# Interface mutations in a minibinder against a Kurthia YgaB-like protein

The target was a YgaB-like family protein from Kurthia sp. 11kri321, or possibly one domain of it. The site was a largely helical surface on which aliphatic side chains lay among charged ones, notably arginines.

Target sequence: MGRELIIKFEELEKLQNEIQVLDERVFLIESAIERSLEDSDVFLRLQKMRESCVEQLEKKKAEENSCSIAHKNLKAEFGVLRIGIF

Starting minibinder, 92 residues: GRRRRRRRRRARRRRRRRRRRRRHRRELERLERRAAAGEMSREEAIDRAVDILLEISFEADDDDDQEEFEYAIEFLLDLFDGKKRERRRRRQ

Computed backbone of the complex, before any changes:
Amino acid sequence: MGRELIIKFEELEKLQNEIQVLDERVFLIESAIERSLEDSDVFLRLQKMRESCVEQLEKKKAEENSCSIAHKNLKAEFGVLRIGIF
Amino acid sequence: GRRRRRRRRRARRRRRRRRRRRRHRRELERLERRAAAGEMSREEAIDRAVDILLEISFEADDDDDQEEFEYAIEFLLDLFDGKKRERRRRRQ
């Protein structure tokens, strides 16, 4: 019970860190796009890279949401066991 | 047996990834030197850097992949900024 809670919390932290990394990647790619010539080959390739990164970001946010719900459920379950209330 | 073959394949994949990262770093450093020496146009260097950055962007499994991505994109941004300054640079 306590080990499961710790493992889930660590998983949540890992997901949150990965999201921060992907947000940074999107920001950096957008900075490069801003400097590129609109509709150039470079611009289009960077846009595709941005789209792929955003897609990954959205997947991680969905995973984080699911993990957050699971963590909250475990936390509530752990609290009930500690105080002996049904 | 089969378990040993699977372990060797995983280890081989990790070694290939490390070699690929080192190759990308060397390519970027070479681009910097050639562009600075006037052996390659800045536009050509930008094209090559974007190719390398795209290859790196498909790898986001660990911290080394992120460090490589940051190095490559900061290099690209420097190329863009240098291109602007080269257009305005005055001759002696």

All structures were computed, and each change in binding reflects a structure prediction model's assessment of the interface, not a measurement. Each variant was made from the best design so far, called the incumbent, and compared with it. All mutations were in the binder.

Initially, binder helix 2 lay against target Val42, Arg45 and Met49, while binder helix 3 ran along the target from Val21 to Ser36.

## The hydrophobic face of helix 3

I73K was predicted to weaken binding greatly. Binder Ile73, midway along the contact face of helix 3, had rested against target Leu28 and Ile29, and with lysine there the binder could not be placed reliably. The likely cause was the cost of burying a charge against aliphatic side chains.

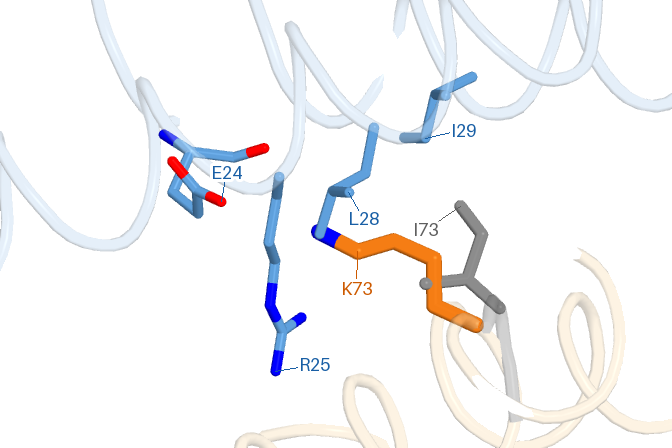
I73K overlaid on the earlier pose, with the old side chain gray, the new one orange, and target Glu24, Arg25, Leu28 and Ile29 blue. Here and below, any dashes link polar atoms that lie close in one sampled model; the discussion ignores those that don't recur across predictions.

The pair D65Q and F69E was computed to be highly unfavorable. Binder Asp65 had only grazed target Arg25, whereas binder Phe69 had lain against target Arg25, Ile29 and Met49. No dependable complex emerged. Exchanging an aromatic ring for a carboxylate seemed the more damaging step, although the two mutations were not separated.

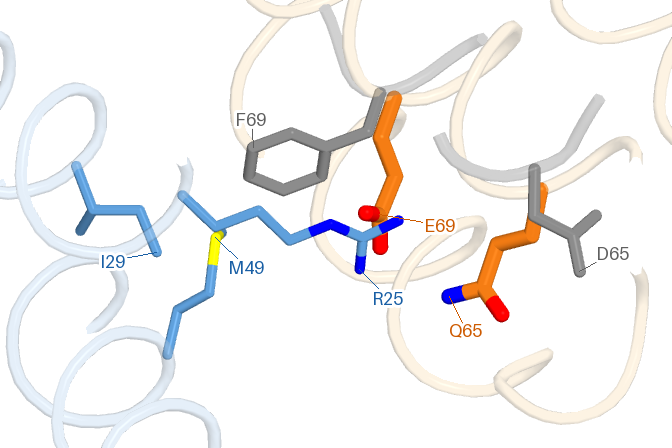
F69E and D65Q superimposed on the earlier pose, beside target Arg25, Ile29 and Met49.

F80Y was predicted to weaken binding sharply. Farther along helix 3, binder Phe80 had contacted target Ala32, Arg35 and Ser36. Tyrosine added only a hydroxyl, yet left the binding mode uncertain, suggesting that the tip of the ring lacked either room or a hydrogen-bond partner for it.

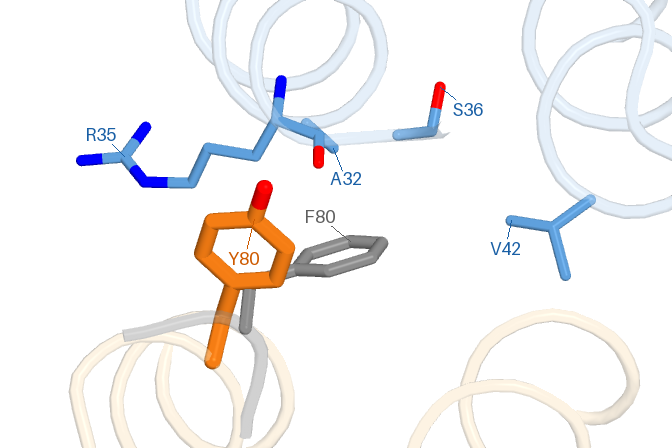
F80Y placed on the earlier pose, with target Ala32, Arg35, Ser36 and Val42.

F69Q was computed to be strongly unfavorable. No reliable arrangement replaced the one in which binder Phe69 met target Arg25, Ile29 and Met49. Because glutamine is neutral, introducing a charge was not necessary for a large loss here; removing the broad nonpolar ring appeared sufficient.

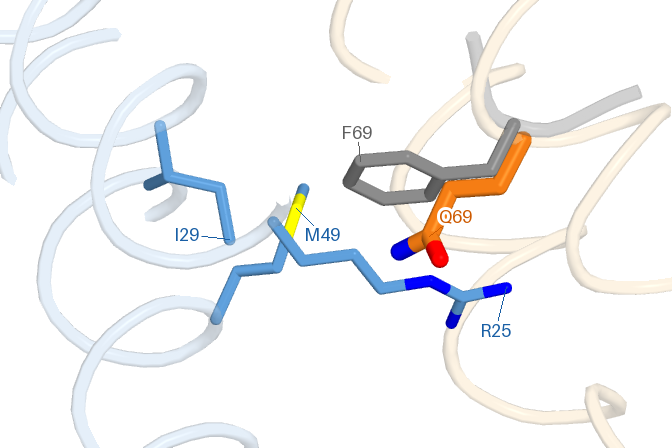
F69Q overlaid on the earlier pose, near target Arg25, Ile29 and Met49.

## Helix 2 and the adjoining side of helix 3

I46L was predicted to weaken binding. In helix 2, binder Ile46 had sat against target Val42, which leucine scarcely reached. New contacts elsewhere, from binder Leu76 to target Leu46 and from binder Phe80 to target Val42, did not compensate. Since the two side chains are isomers, the result pointed to the position of the branch.

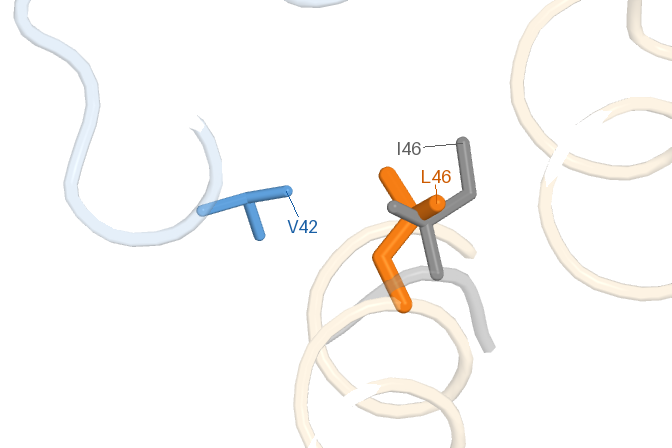
I46L beside target Val42.

Together, D51M and F69L were computed to be very unfavorable. Binder Asp51 had formed a salt bridge with target Arg45, which methionine cannot do, and leucine offered less surface than phenylalanine to target Arg25, Ile29 and Met49. The complex was not modelled with confidence, and either mutation, or both, could have been responsible.

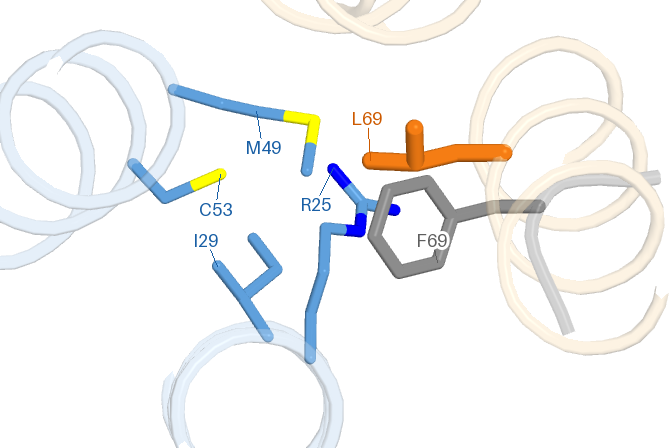
F69L with target Arg25, Ile29, Met49 and Cys53.

L76F was predicted to weaken binding severely. Binder Leu76, in helix 3, had made only glancing contact with target Ala32 and Leu46, and the phenylalanine variant had no well-defined placement. Light contact apparently did not mean that there was space for a larger, rigid ring.

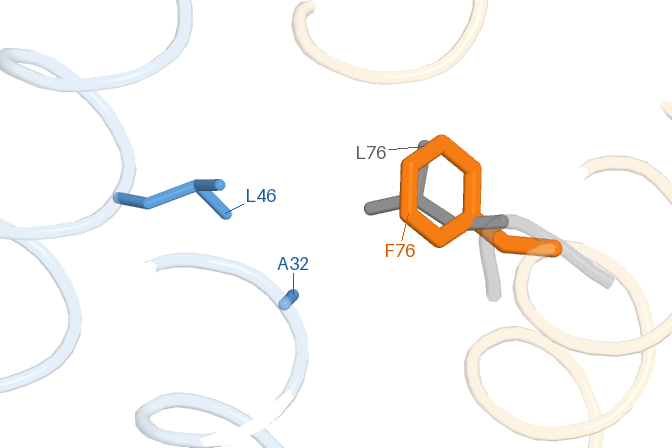
L76F superimposed on the earlier pose, with target Ala32 and Leu46.

D47N left predicted binding essentially unchanged. Binder Asp47, in helix 2, had paired with target Arg45 while lying close to the like charge of target Asp41. Asparagine merely brushed these residues and target Val42, so lost attraction and relieved repulsion may have cancelled. Other contacts shifted in both directions, with binder Phe80, for example, trading target Ala32 for Val42. The starting design remained the incumbent.

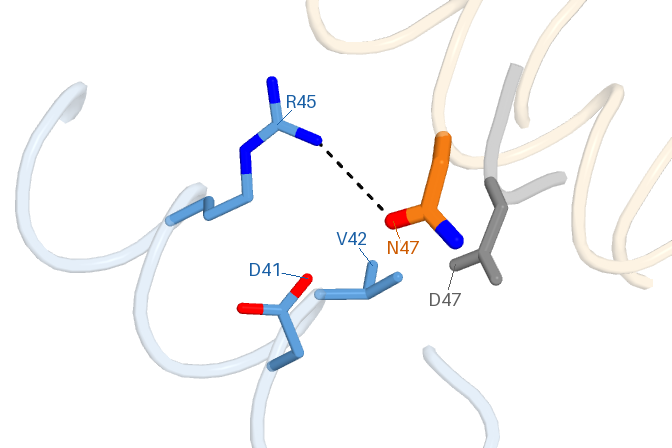
D47N near target Asp41, Val42 and Arg45.

## The ends of helix 3 and the rim of helix 2

D62I was predicted to strengthen binding, and the variant became the incumbent. Binder Asp62, early in helix 3, had made no persistent contact with the target. Isoleucine settled against target Val21 and Leu22, and its backbone formed a hydrogen bond with target Arg25. The backbone of binder Ser57 also gained a hydrogen bond to target Gln56. A branched nonpolar side chain probably extended the interface over an aliphatic patch poorly suited to aspartate.

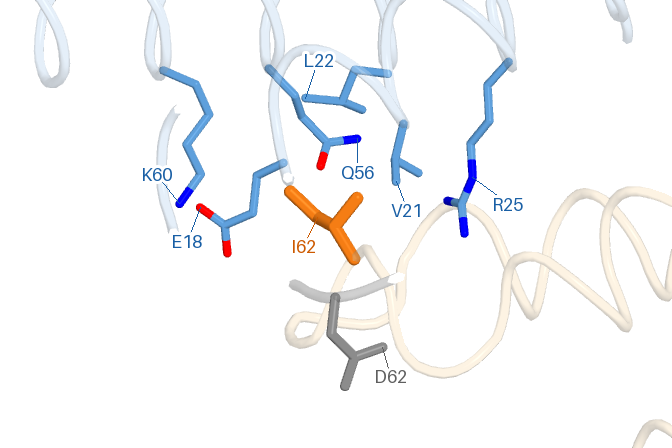
D62I, with the old binder laid onto the new pose, among target Glu18, Val21, Leu22, Arg25, Gln56 and Lys60.

The combination of E70N and F80K was computed to be highly unfavorable. Binder Glu70 had been near the similarly charged target Glu24, while in the incumbent Phe80 touched target Ala32, Arg35, Ser36, Val42 and Leu46. The variant could not be positioned reliably. Placing lysine in a largely nonpolar site beside an arginine plausibly outweighed any relief of repulsion, though neither mutation was tested alone.

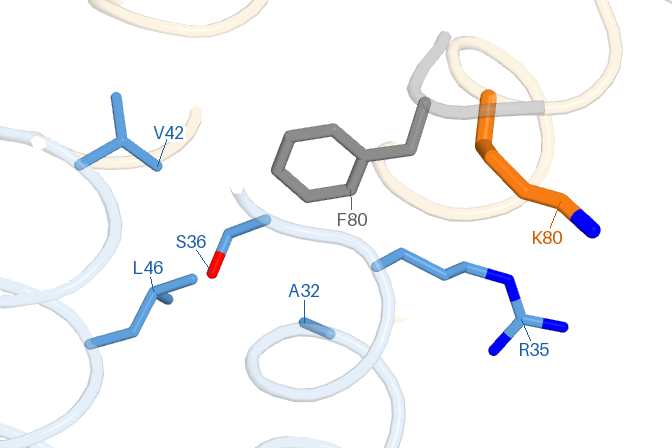
F80K overlaid on the earlier pose, with target Ala32, Arg35, Ser36, Val42 and Leu46.

S57L was predicted to weaken binding greatly. Binder Ser57, in helix 2, had contacted target Met49 and made a backbone hydrogen bond to target Gln56; leucine kept only the former. Binder Ile62 also lost its hydrogen bond to target Arg25, and binder Gln66 and Phe69 lost their packing against target Val21 and Met49, respectively. The added bulk may have pushed the neighboring helix out of register.

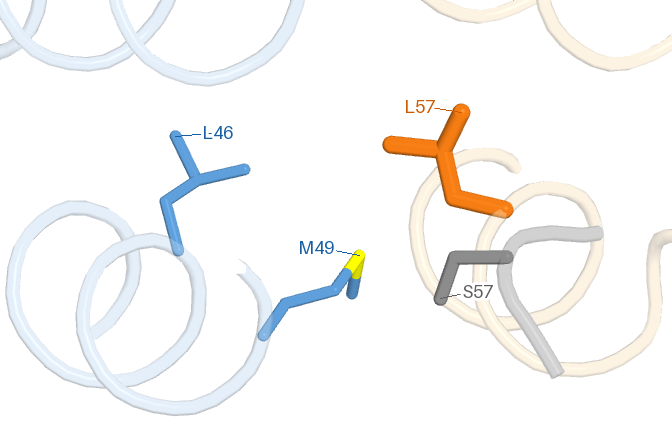
S57L, with the old binder laid onto the new pose, beside target Leu46 and Met49.

L77F with D81G was computed to be about neutral and was not carried forward. Binder Phe77 met target Ser31, Ala32 and Arg35, as leucine had, while glycine gave up the salt bridge from binder Asp81 to target Arg35. Both changes may have been minor, or a benefit from the larger ring may have offset the lost ion pair.

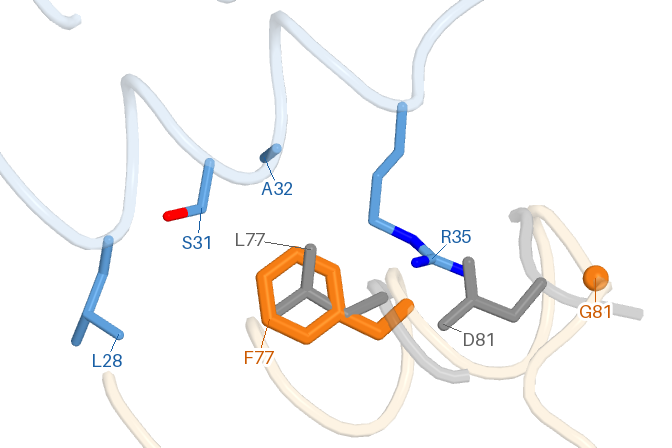
L77F and D81G with target Leu28, Ser31, Ala32 and Arg35.

D47E made no appreciable difference to predicted binding. The longer acid only skimmed target Val42 and Arg45, retaining neither the salt bridge with Arg45 nor the close approach to target Asp41. As with asparagine, an attraction and a repulsion disappeared together, which could explain the tolerance. The incumbent kept Asp47.

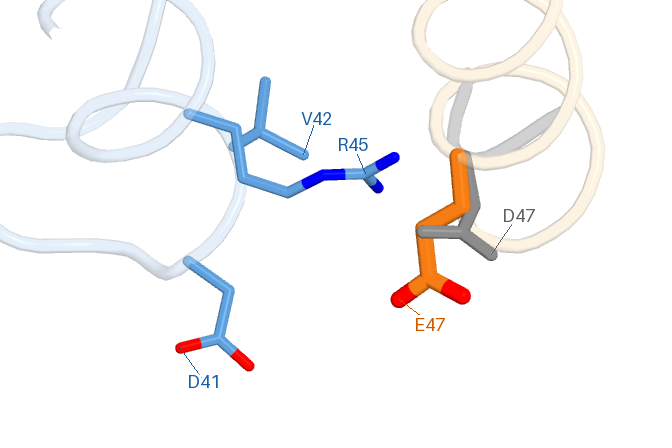
D47E near target Asp41, Val42 and Arg45.

## The central aliphatic surface and its flanks

I73V was computed to be roughly neutral and was not retained. Valine at binder position 73 kept the contact with target Leu28 but no longer reached Ile29, and binder Leu77 lost contact with target Ser31. Set beside the lysine result, this suggested that aliphatic character mattered more here than the full length of isoleucine.

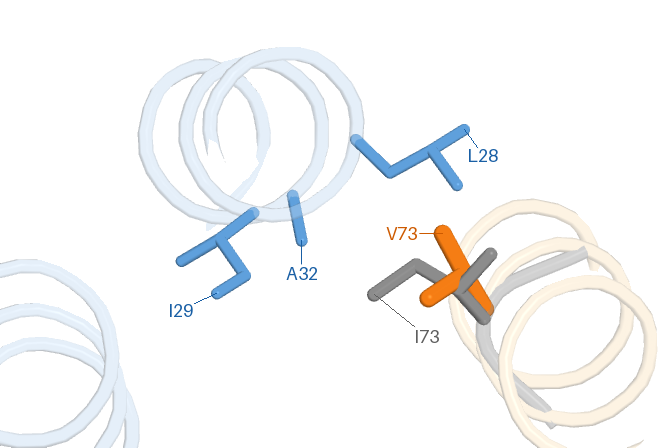
I73V beside target Leu28, Ile29 and Ala32.

Introducing D63T with I73W was predicted to weaken binding substantially. Binder Asp63 had hydrogen-bonded to target Asn17, whereas threonine simply lay against Asn17 and Glu18. Binder Trp73 reached beyond target Leu28 and Ile29 to Ala32, Leu46 and Met49, and hydrogen-bonded to the Leu28 backbone. However, binder Phe69 lost target Met49 and binder Phe80 lost target Ala32. The indole may have gained its contacts by crowding its neighbors, but a cost from D63T could not be excluded.

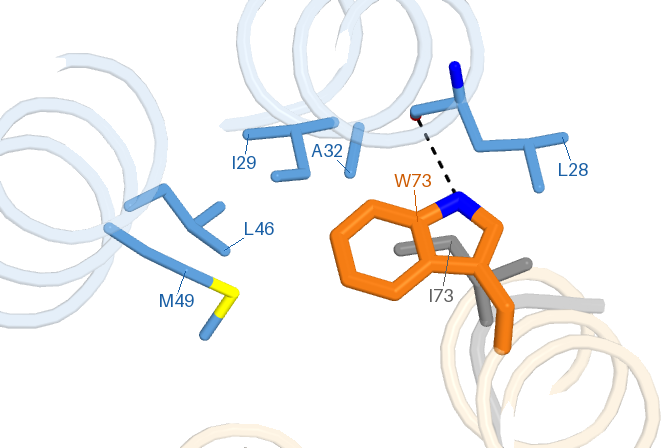
I73W among target Leu28, Ile29, Ala32, Leu46 and Met49.

With L54N, predicted binding stayed about the same, and the incumbent stood. Binder Leu54, in helix 2, had leaned on target Arg45 and Met49, both of which asparagine touched only lightly. Meanwhile, binder Ile62 gained contact with target Glu18, and binder Leu76 with target Leu46. These adjustments may have compensated, or the leucine may have contributed little.

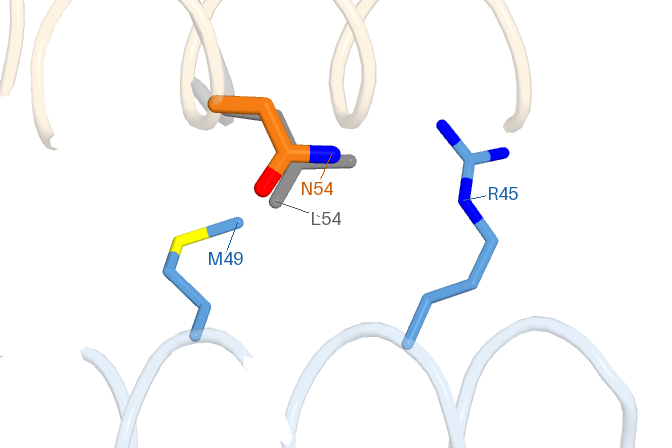
L54N beside target Arg45 and Met49.

L77F combined with F80L was computed to be favorable, and both mutations entered the incumbent. Binder Phe77 added target Leu28 to the contacts that leucine had made with Ser31, Ala32 and Arg35. Binder Leu80 kept target Ala32, Arg35 and Ser36 but relinquished Val42 and Leu46. Elsewhere, binder Ile73 gained target Ala32, and binder Lys84 met target Arg35 and hydrogen-bonded to the backbone of target Glu34, although binder Phe69 lost target Met49. Moving the aromatic ring by one helical turn may have seated helix 3 better. Neither mutation was tested alone, so the credit belonged to the pair.

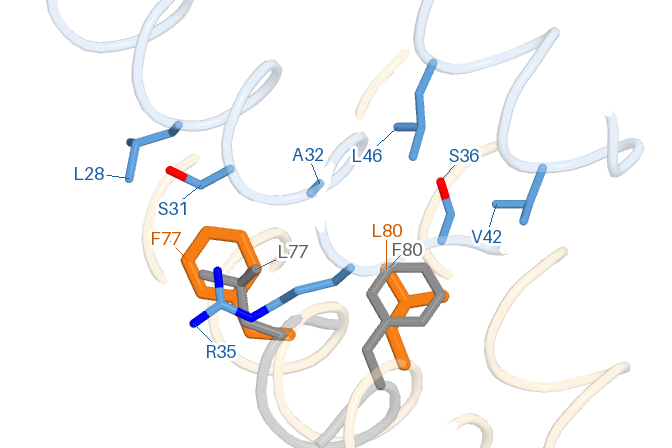
F80L and L77F with target Leu28, Ser31, Ala32, Arg35, Ser36, Val42 and Leu46.

## The interface as a whole

The best design carried D62I, L77F and F80L. It was predicted to bind much more strongly than the starting design, and its interface was modelled with confidence.

Final sequence: GRRRRRRRRRARRRRRRRRRRRRHRRELERLERRAAAGEMSREEAIDRAVDILLEISFEADIDDDQEEFEYAIEFLFDLLDGKKRERRRRRQ

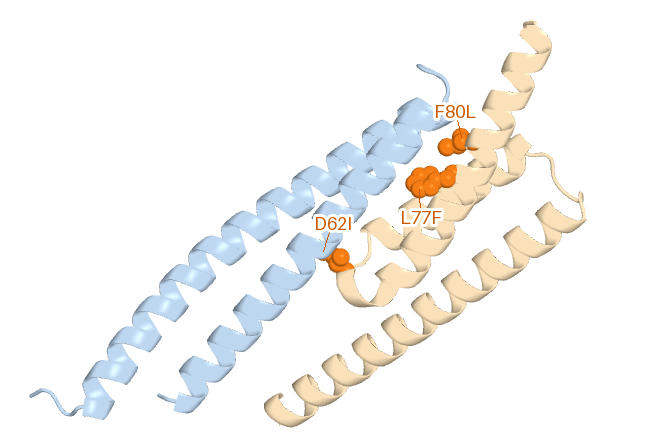
The final complex, with the target pale blue, the binder pale orange, and the side chains introduced by D62I, L77F and F80L as orange spheres.

The predictions favored a nonpolar stripe along binder helix 3. It comprised isoleucine at position 62 against target Val21 and Leu22, phenylalanine at 69 against target Arg25, Leu28 and Ile29, and isoleucine or valine at 73 against target Leu28. It continued with phenylalanine at 77 and leucine at 80, taken together, around target Ala32 and Arg35. On binder helix 2, they favored isoleucine over leucine at 46 and the small serine over leucine at 57.

Binder positions 47 and 54 tolerated the polar replacements tried. Salt bridges from binder Asp51 to target Arg45 and from binder Asp81 to target Arg35 remained, but their individual value was not established. The predictions argued against charged or polar side chains at binder positions 69, 73 and 80, and against added bulk at 57, 76 and probably 73.